The binder covers one face of a β-sheet, where glycine and alanine lie among larger nonpolar side chains, next to a more polar patch of threonine, serine and histidine. This surface belongs to a YadA C-terminal domain-containing protein from Burkholderiales.

The target sequence, which may be just one domain of that protein: MGAGSVANQDNTVSVGAPGSERRITNVAAGVNATDAVNVSQLNQVSSQIGDVQRLAYSGVAMAGALAGLPQVEAGKTFALGAGIGSYAGYTALAIGASAHVNRDTIIKFGVSTTTGSHTLINAGVGYSW

The starting design, a 79-residue minibinder: SDDELNSPEGRERRREIAAIGREALRIVKRNLKKNQKELKKVGDKDPKRAAELKAEISLDKIAIKIDKIFLAILAALDN

Structure prediction before any mutation:
Amino acid sequence: MGAGSVANQDNTVSVGAPGSERRITNVAAGVNATDAVNVSQLNQVSSQIGDVQRLAYSGVAMAGALAGLPQVEAGKTFALGAGIGSYAGYTALAIGASAHVNRDTIIKFGVSTTTGSHTLINAGVGYSW
Amino acid sequence: SDDELNSPEGRERRREIAAIGREALRIVKRNLKKNQKELKKVGDKDPKRAAELKAEISLDKIAIKIDKIFLAILAALDN
């Protein structure tokens, strides 16, 4: 196709040779399964991978922060707590409260946030005998 | 007990917990502003992304209210 191209495979288009590779410019974004993709489309996929990773790791950090919150002790009515979680370079802070509704039943609630722009809320109820 | 509540250790624990609560409040307020700005930028161009941002903004607002109550309770215990 271009000057100095090497085309040594059947049913192919060669635009260059080893060491003399050429760029293809002005490529529209691919639409159909057999279209070429351009660098803009690849960069978009790369960015989405980074966003998913940030979301997942932030979520783990927030869950870790919430998991570290102590709950109200036996014989006490209320507890307030705070915690920190860290995972894969992401740090989350959590706050929470728990209470005995009666001798056998505990309720708990928490909220966590991270600099990764996400918030997580949890709640629970436990019964023991 | 009132003795545990008013002890130097109890006051220190509450101060430590409040510090984390204040930092969490600062972070979630910043996240709220960031999510609101992003929602305005997205508009109607990406309805799925807009719905996700609206849900996140709702959670941020709830978290701010809860964090403020948490801090108010801690402050009341020091009085």
């Amino acid at each position: 196709m271009g000057a100095g191209s090497v085309a040594n495979q059947d049913n192919t288009v060669s635009v260059g040779a080893p060491g003399s590779e050429r760029r293809i410019t002005n490529v529209a974004a691919g639409v159909n399964a057999t279209d070429a993709v351009n660098v803009s489309q690849l960069n978009q996929v790369s960015s989405q991978i980074g966003d998913v990773q940030r979301l997942a790791y932030s979520g783990v950090a927030m869950a870790g922060a919430l998991a570290g919150l102590p709950q109200v002790e036996a014989g006490k009515t209320f507890a307030l707590g705070a915690g920190i979680g860290s995972y894969a370079g992401y740090t989350a802070l959590a706050i929470g409260a728990s209470a005995h509704v009666n001798r056998d039943t505990i309720i708990k609630f928490g909220v966590s946030t991270t600099t990764g722009s996400h918030t997580l809320i949890n709640a629970g109820v436990g019964y023991s005998w | 007990s009132d003795d545990e509540l008013n002890s130097p250790e109890g006051r220190e624990r509450r101060r430590e917990i409040a510090a984390i609560g204040r930092e969490a409040l600062r972070i979630v307020k910043r996240n709220l502003k960031k999510n609101q700005k992003e929602l305005k930028k997205v508009g109607d161009k990406d309805p799925k992304r807009a719905a996700e941002l609206k849900a996140e903004i709702s959670l941020d607002k709830i978290a701010i209210k809860i964090d403020k109550i948490f801090l108010a309770i801690l402050a009341a215990l020091d009085n």

The binder lays its second and third helices across the sheet. All structures and effects on binding here are computed, not measured. Each step makes a substitution in the template, meaning the best binder design so far.

## Step 1: position 70

F to H at position 70 is predicted to destabilize the complex severely. From helix 3, the phenylalanine rests on the target's L80, G81 and I95, whereas the histidine variant cannot be placed with confidence. A smaller, more polar ring probably suits this greasy patch poorly. The template keeps F70.

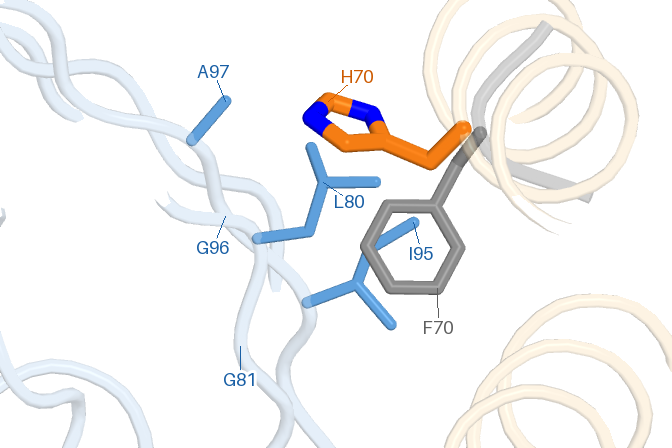
F to H at position 70, laid onto the template's pose, with the old side chain in gray, the new one in orange, and target residues including L80, G81 and I95 in blue. The close-ups each come from a single predicted structure, whose polar contacts are dashed; only those that persist from model to model count as bonds in the text.

## Step 2: position 24

With A to F at position 24, on helix 2, the modelled interaction gets stronger. Alanine reaches only the target's L93, while phenylalanine also covers I95, V111, S112 and T113. This added burial seems to outweigh a lost contact between binder I17 and target A82. F24 joins the template.

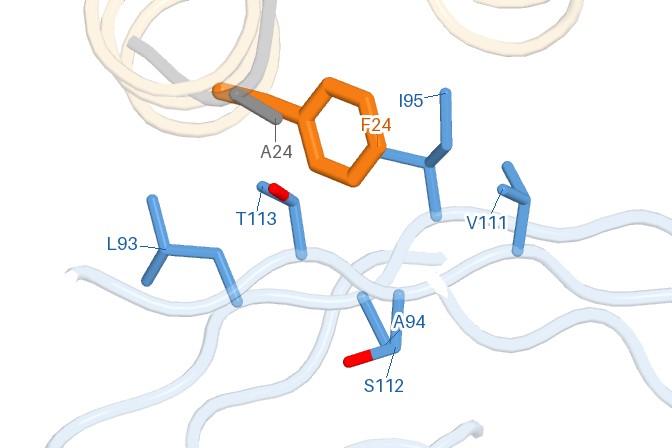
A to F at position 24, with target L93, I95, V111 and T113.

## Step 3: position 70

F to Y at position 70 is predicted to be beneficial. Tyrosine keeps the six-membered ring and the same target partners, L80, G81 and I95, so its own contacts do not explain the gain. Elsewhere, binder I17 regains target A82 and binder L59 reaches target I121, which may reflect a subtle resettling of the helices. Y70 is carried forward.

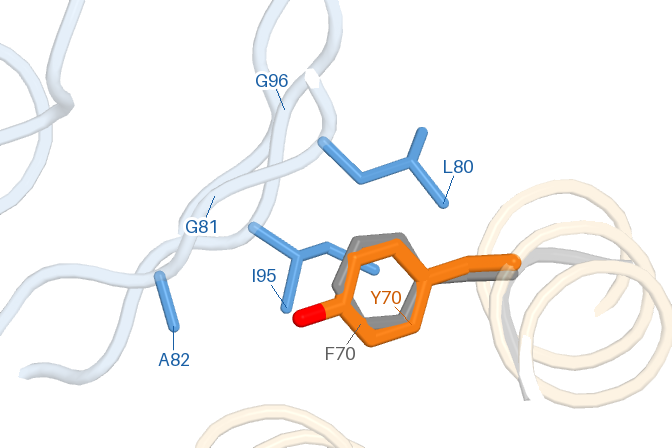
F to Y at position 70, beside target L80, G81 and I95.

## Step 4: position 56

E to D at position 56 is predicted to be neutral. Both acidic side chains only graze the target's S117 and H118, so shortening this helix 3 residue presumably gives up little. The template retains E56.

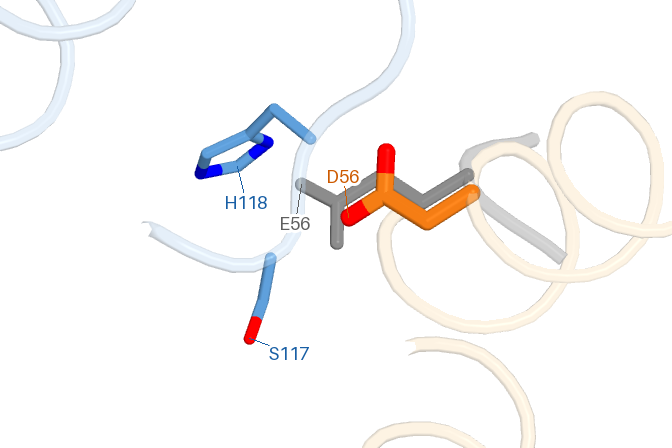
E to D at position 56, near target S117 and H118.

## Step 5: position 24

F to A at position 24 underperforms in silico. The side chain retreats to the target's L93 alone, and binder L59 and I66 lose touch with target I121 and V111, respectively. The reversal suggests that the ring still matters with Y70 present, and F24 stays.

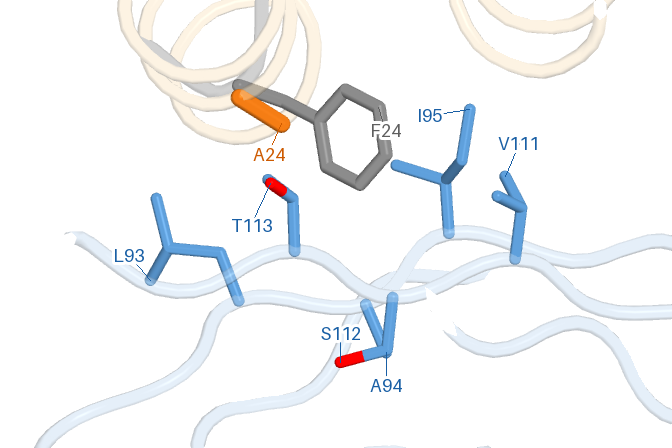
F to A at position 24, with target L93, I95, V111 and T113.

## Step 6: position 21

The variant with G to M at position 21 is predicted to bind worse. Glycine hardly meets the target's I95, while methionine lies against it. Binder E56 gains a hydrogen bond to the backbone of target T119, and binder Y70 reaches target G96, but binder I17 and I66 part from target A82 and V111. Perhaps the extra bulk shifts helix 2 and spoils the fit elsewhere. The glycine remains.

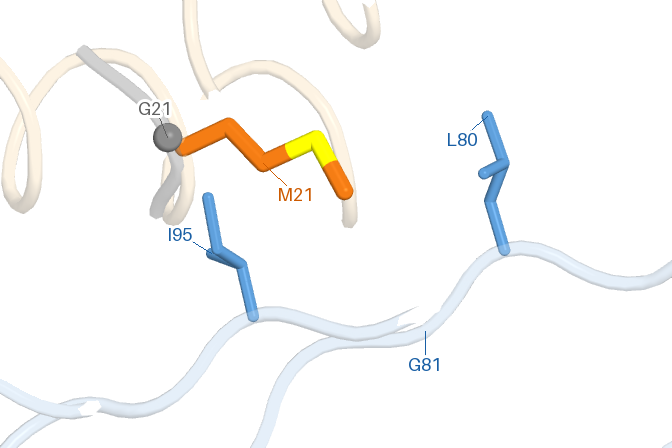
G to M at position 21, near target L80, G81 and I95.

## Step 7: position 66

I to V at position 66 leaves the modelled interaction about as strong as before. Although a carbon shorter, valine still meets the target's F109 and V111 from helix 3. Binder E56 picks up contacts with target H118 and the T119 backbone, to no evident advantage. The template is unchanged.

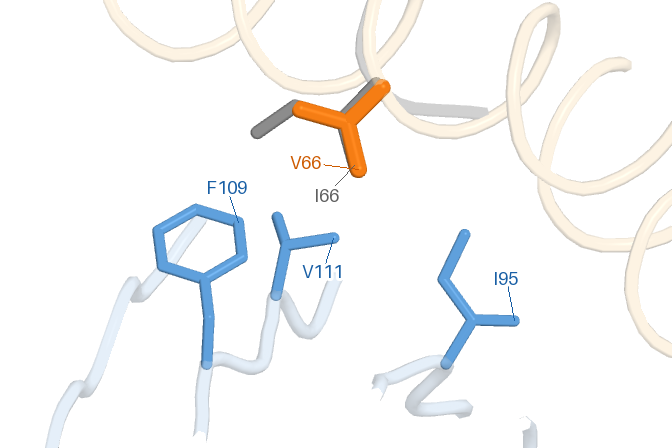
I to V at position 66, with target I95, F109 and V111.

## Step 8: position 24

F to Q at position 24 is predicted to be deleterious. Glutamine touches the target's L93 and hydrogen-bonds to both the side chain and backbone of T113, but gives up I95, V111 and S112. Binder L59 and D67 also lose target I121 and I95. The new hydrogen bonds apparently cannot repay the lost nonpolar burial, so we keep F24.

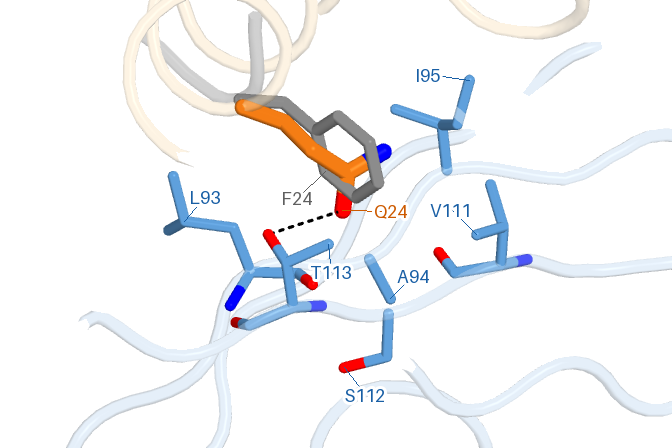
F to Q at position 24, beside target L93, I95, V111 and T113.

## Step 9: position 24

With F to H at position 24, the design is predicted to bind far worse. Phenylalanine spans the target's L93, I95 and V111, but the variant yields no reliable arrangement whose contacts we could compare. A flat ring alone seems insufficient, and the site probably needs a large, nonpolar one. F24 stays in the template.

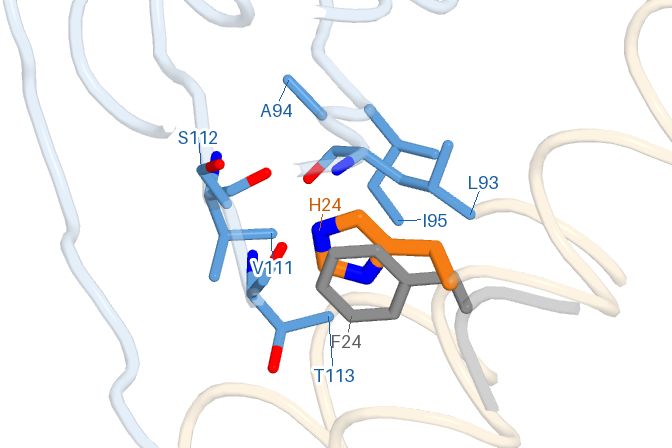
F to H at position 24, laid onto the template's pose, with target L93, I95 and V111.

## Step 10: position 20

I to M at position 20 performs on a par with the template in silico. This helix 2 residue holds on to the target's A82 and trades L93 for G83 and I84. It looks like an even exchange, and I20 is retained.

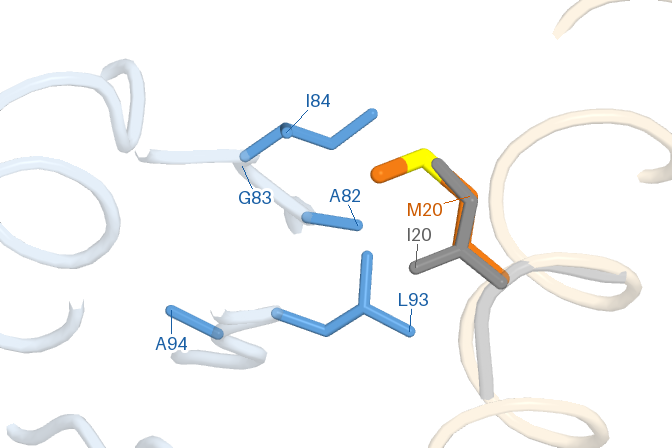
I to M at position 20, with target A82, G83, I84 and L93.

## Step 11: position 59

After L to F at position 59, the modelled interaction gets weaker. Leucine, on helix 3, bridges the target's T119 and I121, whereas phenylalanine meets only T119. The rigid ring may be the wrong shape for a spot that a branched side chain fits. The template keeps L59.

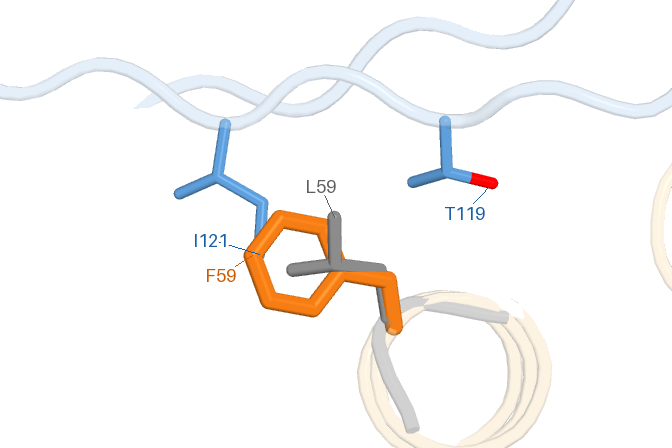
L to F at position 59, beside target T119 and I121.

## Step 12: position 31

N to T at position 31 is predicted to destabilize the complex. From helix 2, asparagine hydrogen-bonds to the target's T113, S117 and the backbone of T114. Threonine merely leans on S117, and binder I66 also loses target V111. Though polar too, threonine probably lacks the reach and geometry of the amide. N31 remains.

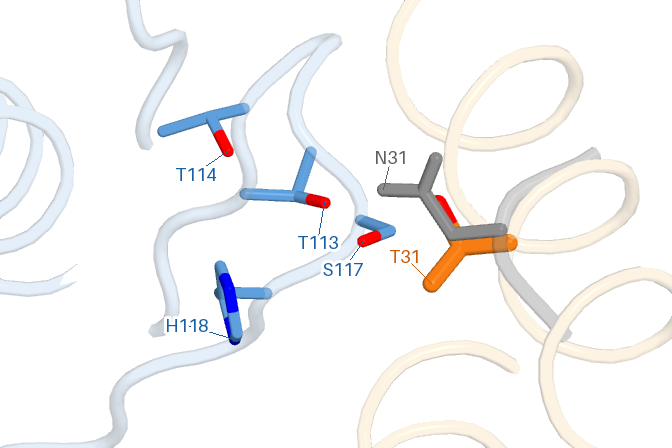
N to T at position 31, with target T113, T114 and S117.

## Step 13: position 28

V to D at position 28 is predicted to be strongly deleterious. Valine only brushes the target's T113 and T119, yet with aspartate the complex cannot be modelled confidently. Such slight contacts do not explain the result, but a charge partly shielded from water would be costly, and aspartate may also unsettle helix 2. We keep V28.

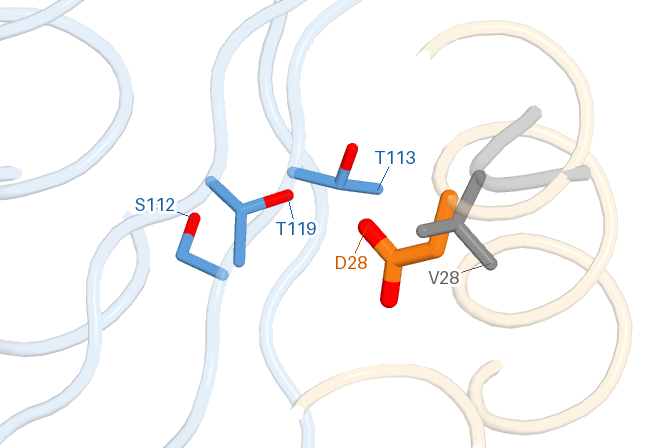
V to D at position 28, laid onto the template's pose, near target S112, T113 and T119.

## Step 14: position 73

The design with I to M at position 73 is predicted to bind about as well as the template. Late in helix 3, methionine keeps the contact with target L80 and extends to target F78. Its greater flexibility may offset the added contact, and the substitution is not adopted.

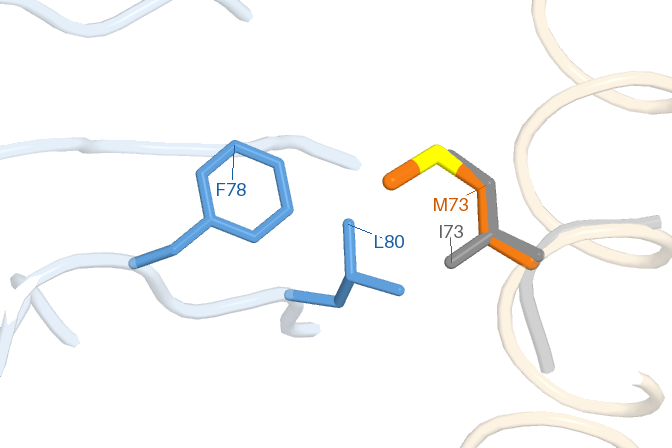
I to M at position 73, beside target F78 and L80.

## Step 15: position 66

I to F at position 66 outperforms the template in silico. The ring keeps the target's F109 and V111 and spreads onto I95, G96 and A97, where small residues plausibly leave it room. Binder A63 now meets target V111, and binder E56 engages target H118 and the T119 backbone, while binder I20 loses target L93. Valine at 66 brings the same E56 contacts without a gain, so broader nonpolar coverage is the likelier cause. F66 enters the template.

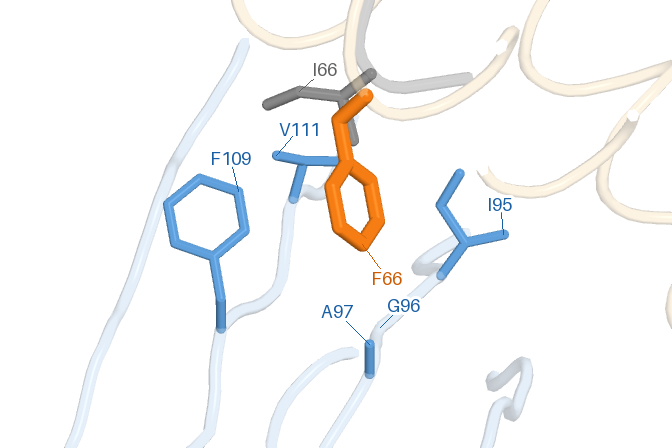
I to F at position 66, with target I95, G96, A97, F109 and V111.

## Step 16: position 28

V to T at position 28 is predicted to be neutral. Similar to valine in shape, threonine turns a glancing contact with target T113 into a hydrogen bond. Binder I20 recovers target L93, while binder I73 loses target F78. Compared with aspartate, an uncharged polar group appears tolerable here, but V28 stays.

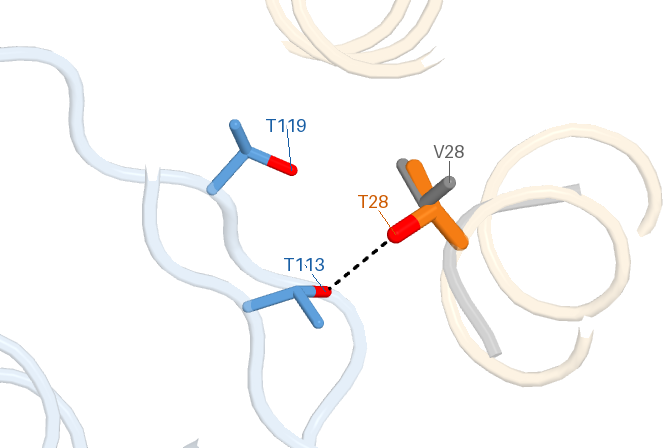
V to T at position 28, near target T113 and T119.

## Step 17: position 20

I to V at position 20 makes no appreciable difference to the modelled interaction. Either side chain rests on the target's A82, so isoleucine's extra carbon seems dispensable. The template keeps I20.

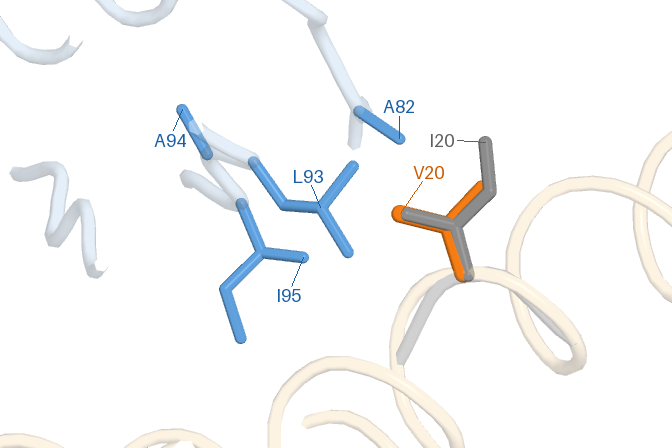
I to V at position 20, with target A82 and L93.

## What this target wants

The best design carries A to F at position 24, F to Y at position 70 and I to F at position 66. It is predicted to bind far better than the starting design, and its interface is modelled with confidence.

Its sequence: SDDELNSPEGRERRREIAAIGREFLRIVKRNLKKNQKELKKVGDKDPKRAAELKAEISLDKIAIKFDKIYLAILAALDN

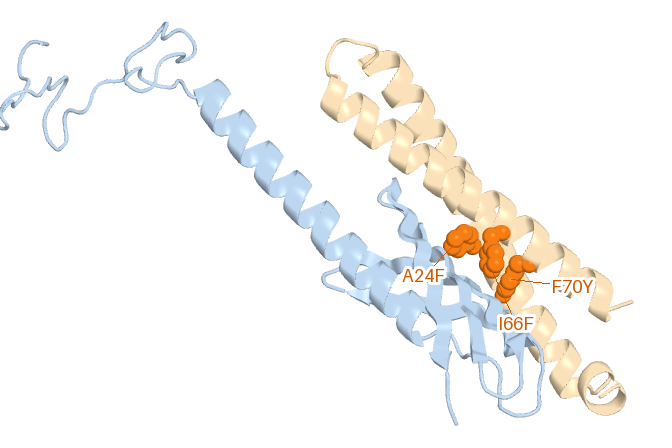
The whole final complex, with the target in pale blue, the binder in pale orange, and side chains that differ from the start as orange spheres.

The predictions favor large aromatic side chains over the nonpolar part of the sheet: binder F24 on target L93, I95 and V111, binder F66 on target I95 through A97, F109 and V111, and binder Y70 on target L80 and I95. At the polar patch they favor binder N31, whose amide bonds to target T113 and the T114 backbone. Binder K34, E56 and D60 add modelled hydrogen bonds nearby, though their individual worth is not established.

Around this core, the models prefer leucine to phenylalanine at binder position 59, tolerate the other nonpolar side chains tried at 20 and 73, and accept valine or threonine at 28. They disfavor histidine at 24 or 70, alanine or glutamine at 24, aspartate at 28, threonine at 31, and methionine in place of the glycine at 21. Added bulk is predicted to pay where a ring can spread across the sheet's nonpolar centre, while an extra contact or hydrogen bond alone is no guarantee of a gain.